Let's begin with the surface the binder covers, a helical face of ATP synthase F0 subunit 8 from Triparma. One end is rich in lysine and arginine, the middle offers a glutamine among hydrophobic side chains, and the other end is largely acidic.

Here is the target: MIESRETTMWYFLFFTAVILYLYVMKNYFNTVIPTRAFREERERNNLEDKYHEAHQRREHFVQHLAWAKSRKAGREEITRLQKCVENADVVIDDLEEQVNRLYKEHGVSAR

And here is our starting antibody Fv: VH: QVQLQESGPGLVAPSQSLSITCTVSGFKTTRRTLNWVRQPPGKGLEWLGMIKGDDSTAYNSALKSRLSISKDNSKSQVFLKMNSLHTDDTARYYCARNKVDNIAYWGQGTTVTVSS VL: DIVLTQSPASLSASVGETVTITCRASGNIGNNVAWYQQKQGKSPQLLVYYTDILEDGVPSRFSGSGSGTQYSLKINSLQPDDFGSYYCQHYGLTTTFGGGTKLEIK

Numbering runs sequentially along each chain, without an antibody scheme. Every structure and binding effect is predicted, not measured, and could be mistaken. Each variant is built from, and compared with, the best design so far, which I'll call the parent sequence.

## Light-chain Thr51Ala

Thr51 sits in CDR-L2 and has no lasting contact with the target. For alanine here, the prediction is essentially no change from the parent sequence. Alanine makes no lasting contact either, which probably explains it, and we keep threonine.

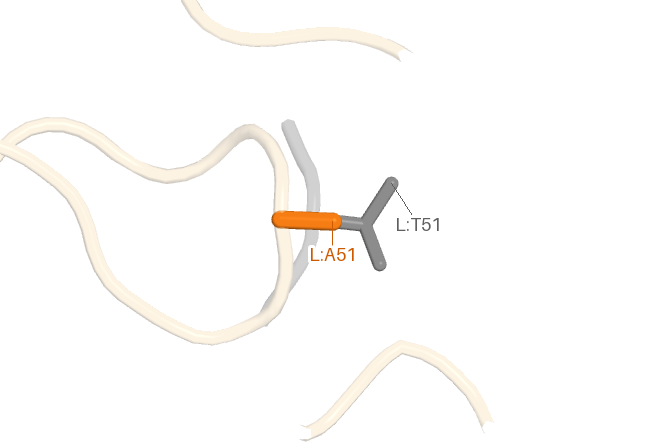
Light-chain Thr51Ala has the old side chain in gray and the new in orange, with no target residue, otherwise blue, near enough to draw. Throughout, dashed lines are the polar contacts of just the one model drawn; the discussion ignores those that don't recur across predictions.

## Heavy-chain Val100Tyr/light-chain Ile53Ser

Val100, in CDR-H3, rests against target Gln82 and Val85, while Ile53, in CDR-L2, covers target Arg75, Ile78 and Thr79. With both edits, the binder is predicted to bind far less tightly. It cannot be placed reliably, so we can only suspect that tyrosine crowds one site, serine underfills the other, or both.

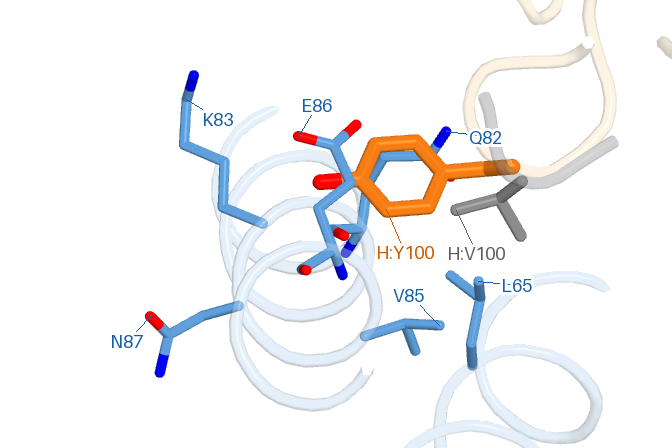
Heavy-chain Val100Tyr is overlaid on the parent's pose near target Gln82, Val85 and Glu86.

## Heavy-chain Lys99Ser/light-chain Asn32Asp

Lys99, in CDR-H3, forms a salt bridge with target Glu86, and Asn32, in CDR-L1, just grazes target Lys69. What this variant does to predicted binding is improve it, so it becomes the parent sequence.

Ser99 hydrogen-bonds to target Gln82, and Asp32 pairs with target Lys69. Elsewhere, heavy-chain Lys28 gains packing and a backbone hydrogen bond with target Asp93, and heavy-chain Arg31 adds a salt bridge to target Glu96. Either new polar contact at the edited sites could help, and we cannot divide the credit.

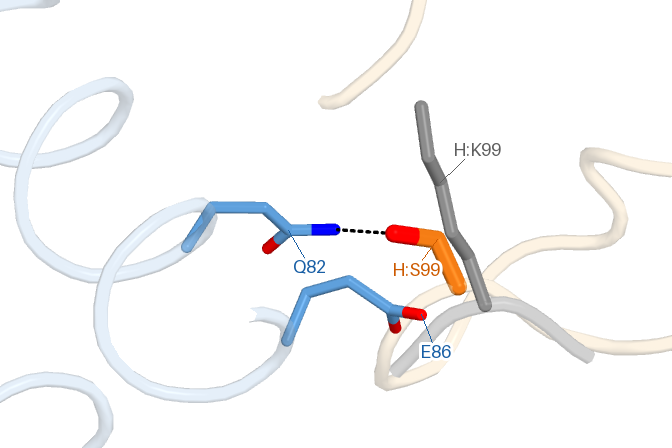
Heavy-chain Lys99Ser appears with target Gln82 and Glu86.

## Heavy-chain Arg32Gln/Lys52Thr

Arg32, in CDR-H1, lies against target Asp89 and forms a salt bridge with Asp93. Lys52, in CDR-H2, has no regular partner. The edited binder is predicted to fall far short of the parent sequence, and its position becomes uncertain. Losing a positive charge beside those aspartates is a plausible cause, though two things change at once.

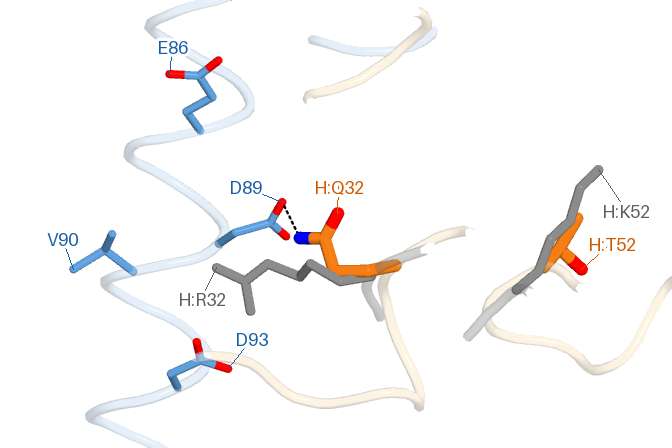
Heavy-chain Arg32Gln/Lys52Thr is shown with target Asp89, Val90 and Asp93.

## Light-chain Tyr50Asp

Tyr50, in CDR-L2, leans on target Lys69 and Ile78. With aspartate there, the modelled interaction suffers badly, and no dependable arrangement emerges. An acid near lysine sounds attractive, but this short side chain probably cannot replace the ring's packing.

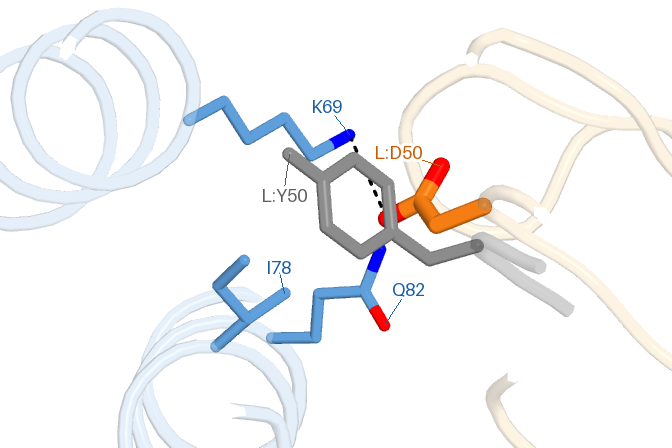
Light-chain Tyr50Asp appears with target Lys69, Ile78 and Gln82.

## Heavy-chain Val100Phe

Now phenylalanine replaces the valine touching target Gln82 and Val85. The computed result is a large regression from the parent sequence, with no trustworthy contacts to inspect. Both residues are hydrophobic, so size or shape is the likely difficulty.

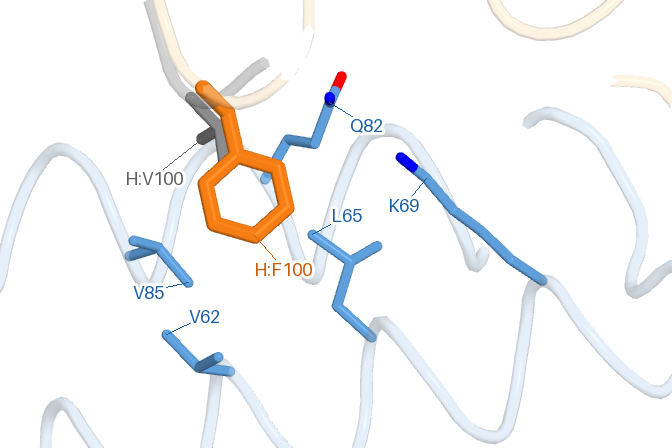
Heavy-chain Val100Phe is drawn with target Leu65, Gln82 and Val85.

## Heavy-chain Asp101Trp/light-chain Asp32Tyr

These two aspartates, in CDR-H3 and CDR-L1, both form salt bridges with target Lys69. With aromatics in their place, the binder is expected to hold on far more weakly. Its placement is unclear, but the lysine loses both acidic partners, and the added bulk may also hurt.

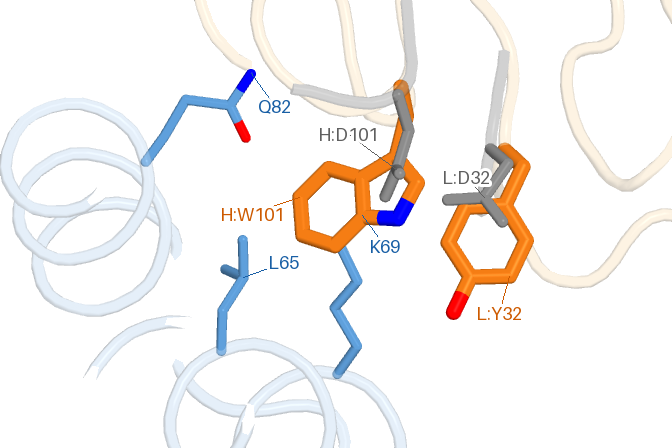
Heavy-chain Asp101Trp/light-chain Asp32Tyr is overlaid on the parent's pose near target Leu65, Lys69 and Gln82.

## Light-chain Tyr50Glu

We return to the tyrosine on target Lys69 and Ile78. What glutamate does to predicted binding is reduce it. Glu50 reaches Lys69, packing against it and forming a salt bridge, but the Ile78 contact disappears and light-chain Asp32 loses its own bridge to that lysine. We seem to trade one charge pair for another while giving up hydrophobic contact.

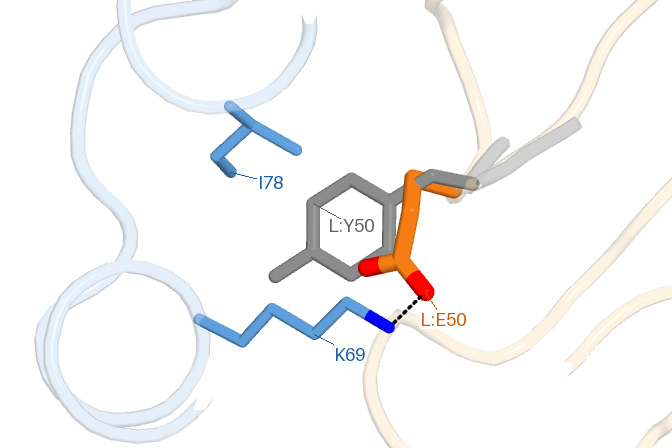
Light-chain Tyr50Glu appears with target Lys69 and Ile78.

## Heavy-chain Arg32Lys/light-chain Ile53Leu

Arg32 engages target Asp89 and Asp93, and Ile53 currently touches target Arg75 and Ile78. The binder with these two edits is predicted to trail the parent sequence by a wide margin, without a clear docking position. Charge and hydrophobicity are preserved, so exact shape may matter at one or both sites.

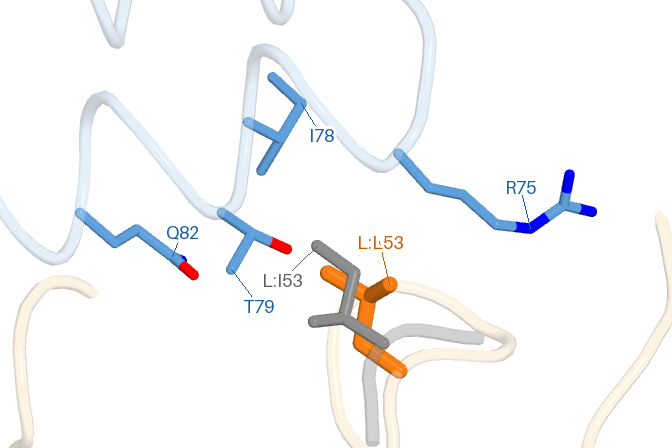
Light-chain Ile53Leu is shown with target Arg75, Ile78 and Thr79.

## Heavy-chain Ser99Gln/light-chain Tyr50Asp

Ser99 hydrogen-bonds to target Gln82, and Tyr50 covers target Lys69 and Ile78. The computed interaction suffers heavily, leaving the geometry unresolved. Tyr50Asp does comparable damage alone, so we learn little about the glutamine.

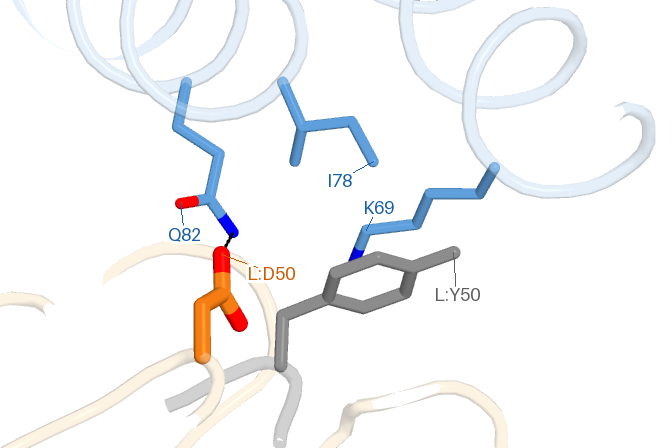
Light-chain Tyr50Asp is drawn with target Lys69, Ile78 and Gln82.

## Heavy-chain Lys28Asp

Lys28, in CDR-H1, meets target Asp93 through packing and a backbone hydrogen bond. Reversing its charge gives a large predicted step down from the parent sequence. The new contacts are uncertain, but aspartate would plausibly be repelled by target Asp93, Glu96 and Glu97.

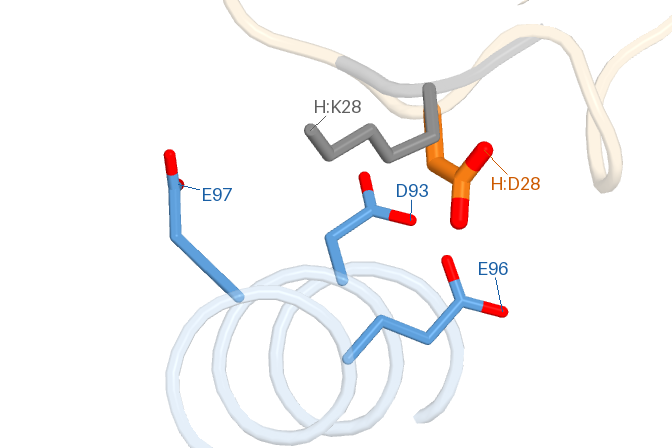
Heavy-chain Lys28Asp is overlaid on the parent's pose near target Asp93, Glu96 and Glu97.

## Heavy-chain Arg32Gln/Ser99Asn

Arg32 touches target Asp89 and bridges to Asp93, while Ser99 bonds to target Gln82. With these edits, the modelled binder holds much less tightly.

Gln32 hydrogen-bonds to target Asp89, and Asn99 packs against and hydrogen-bonds to target Glu86. But the salt bridge is gone, as are the hydrogen bonds from heavy-chain Lys28 to target Asp93 and heavy-chain Asn102 to target Gln82. The new bonds apparently cannot cover those losses.

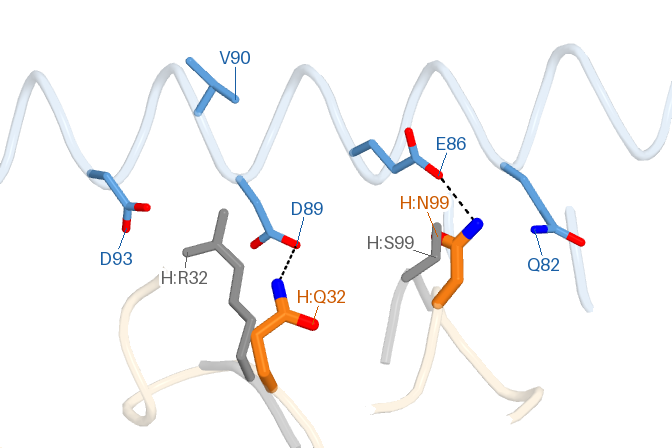
Heavy-chain Arg32Gln/Ser99Asn appears with target Gln82, Glu86, Asp89 and Asp93.

## Heavy-chain Arg31Asn

Arg31, in CDR-H1, forms salt bridges with target Asp89, Asp93 and Glu96. It also hydrogen-bonds to the Asp89 backbone, touches target Ile92 and sits close to target Arg58. The binder with asparagine is predicted to outbind the parent sequence by a wide margin, and takes its place.

Asn31 rests against Arg58 and hydrogen-bonds to Asp89. Nearby, heavy-chain Lys28 gains packing on target Glu96 and Glu97, and heavy-chain Thr30 on Glu96. Relieving the repulsion between arginines, together with a closer-fitting loop, may outweigh the lost salt bridges.

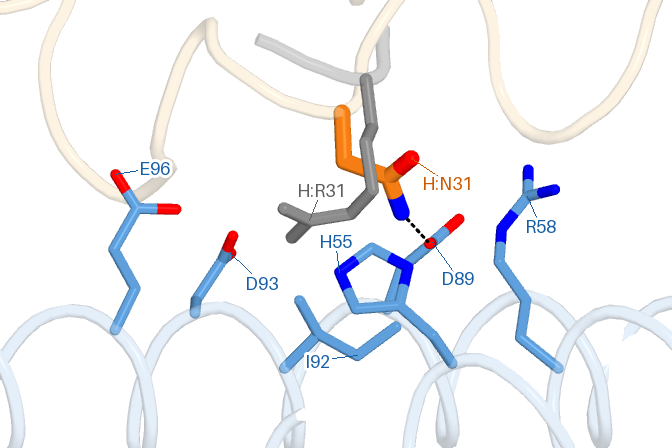
Heavy-chain Arg31Asn is shown with target Arg58, Asp89, Ile92, Asp93 and Glu96.

## Heavy-chain Arg32Leu/light-chain Asp52His

Arg32 still engages target Asp89 and Asp93, whereas Asp52, in CDR-L2, only brushes target Arg75. The predicted interaction suffers greatly, and the binder has no well-defined position. Leucine cannot pair with an acid, which is the likelier explanation, though histidine may contribute.

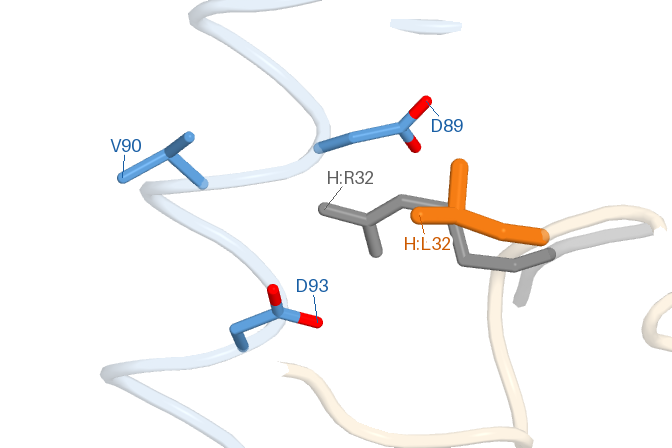
Heavy-chain Arg32Leu is overlaid on the parent's pose near target Asp89, Val90 and Asp93.

## Heavy-chain Asp101Thr

Here Asp101, a salt-bridge partner of target Lys69, changes alone. The prediction is a large setback relative to the parent sequence. Thr101 hydrogen-bonds to Lys69, and light-chain Tyr50 gains a bond to that lysine's backbone. However, heavy-chain Ser99 and Asn102 lose their bonds to target Gln82, and heavy-chain Lys28 its packing on target Glu97. The charge pair may therefore help position CDR-H3 as well.

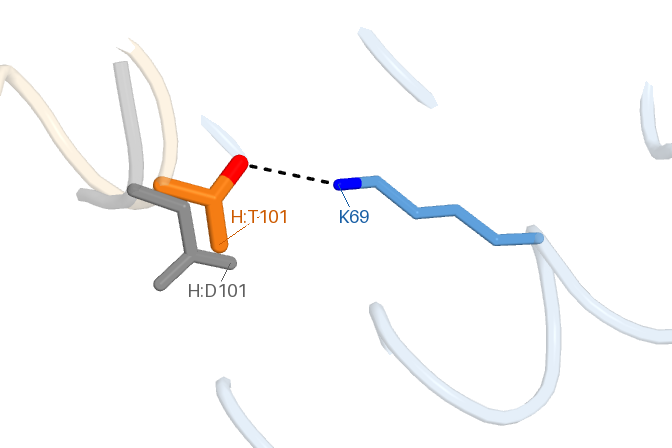
Heavy-chain Asp101Thr appears with target Lys69.

## Heavy-chain Arg32Gln

This time the arginine on target Asp89 and Asp93 is the only residue edited. With glutamine, predicted binding is far weaker, and no reliable placement results. This edit is thus damaging by itself, probably because a neutral amide cannot replace the salt bridge.

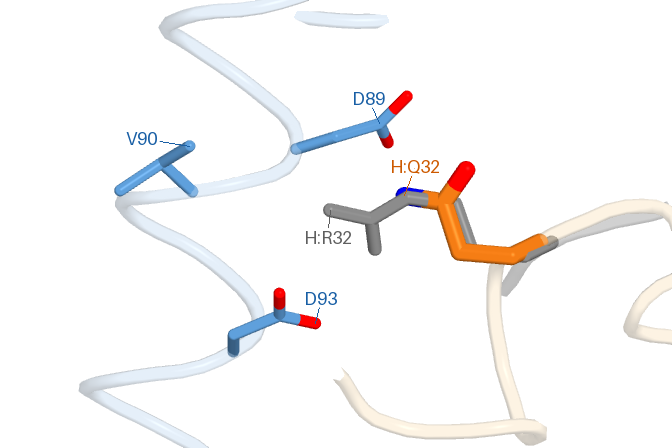
Heavy-chain Arg32Gln is overlaid on the parent's pose near target Asp89, Val90 and Asp93.

## What this target wants

The best design carries heavy-chain Arg31Asn/Lys99Ser and light-chain Asn32Asp. It is predicted to bind far better than the start, with moderate confidence in the modelled interface.

Here is its sequence: VH: QVQLQESGPGLVAPSQSLSITCTVSGFKTTNRTLNWVRQPPGKGLEWLGMIKGDDSTAYNSALKSRLSISKDNSKSQVFLKMNSLHTDDTARYYCARNSVDNIAYWGQGTTVTVSS VL: DIVLTQSPASLSASVGETVTITCRASGNIGNDVAWYQQKQGKSPQLLVYYTDILEDGVPSRFSGSGSGTQYSLKINSLQPDDFGSYYCQHYGLTTTFGGGTKLEIK

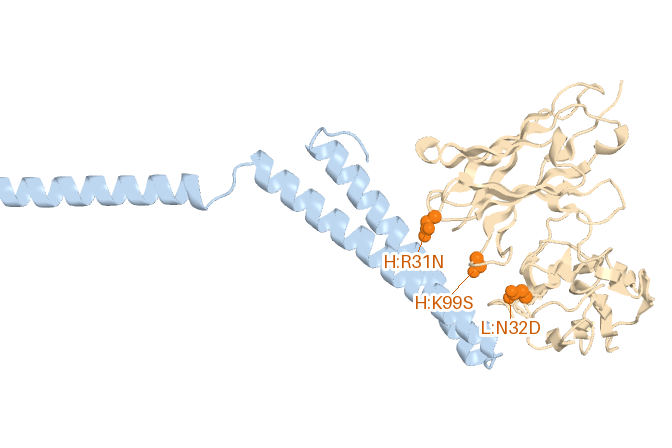
The final complex shows the target in pale blue, the binder in pale orange, and side chains changed from the start as orange spheres.

At the acidic end, the predictions favor heavy-chain Arg32 against target Asp93 and heavy-chain Lys28 near target Glu96 and Glu97. At heavy-chain position 31, beside target Arg58, they prefer neutral asparagine to arginine.

In the middle, they favor compact heavy-chain Val100 on target Gln82 and Val85, with heavy-chain Ser99 and Asn102 supplying hydrogen bonds. Around target Lys69, they favor aspartates at heavy-chain 101 and light-chain 32, although the latter's gain is only seen together with Ser99. Light-chain Tyr50 and Ile53 give target Ile78 hydrophobic cover, with Ile53 never tested alone. Light-chain Tyr49 and Asp56 also contact the target, but go unedited.

So the predictions advise against aromatic bulk at heavy-chain 100, acids at heavy-chain 28 or light-chain 50, and removing the charge at heavy-chain 32 or 101. They favor charges that suit all their neighbors, and packing that leaves the existing fit intact.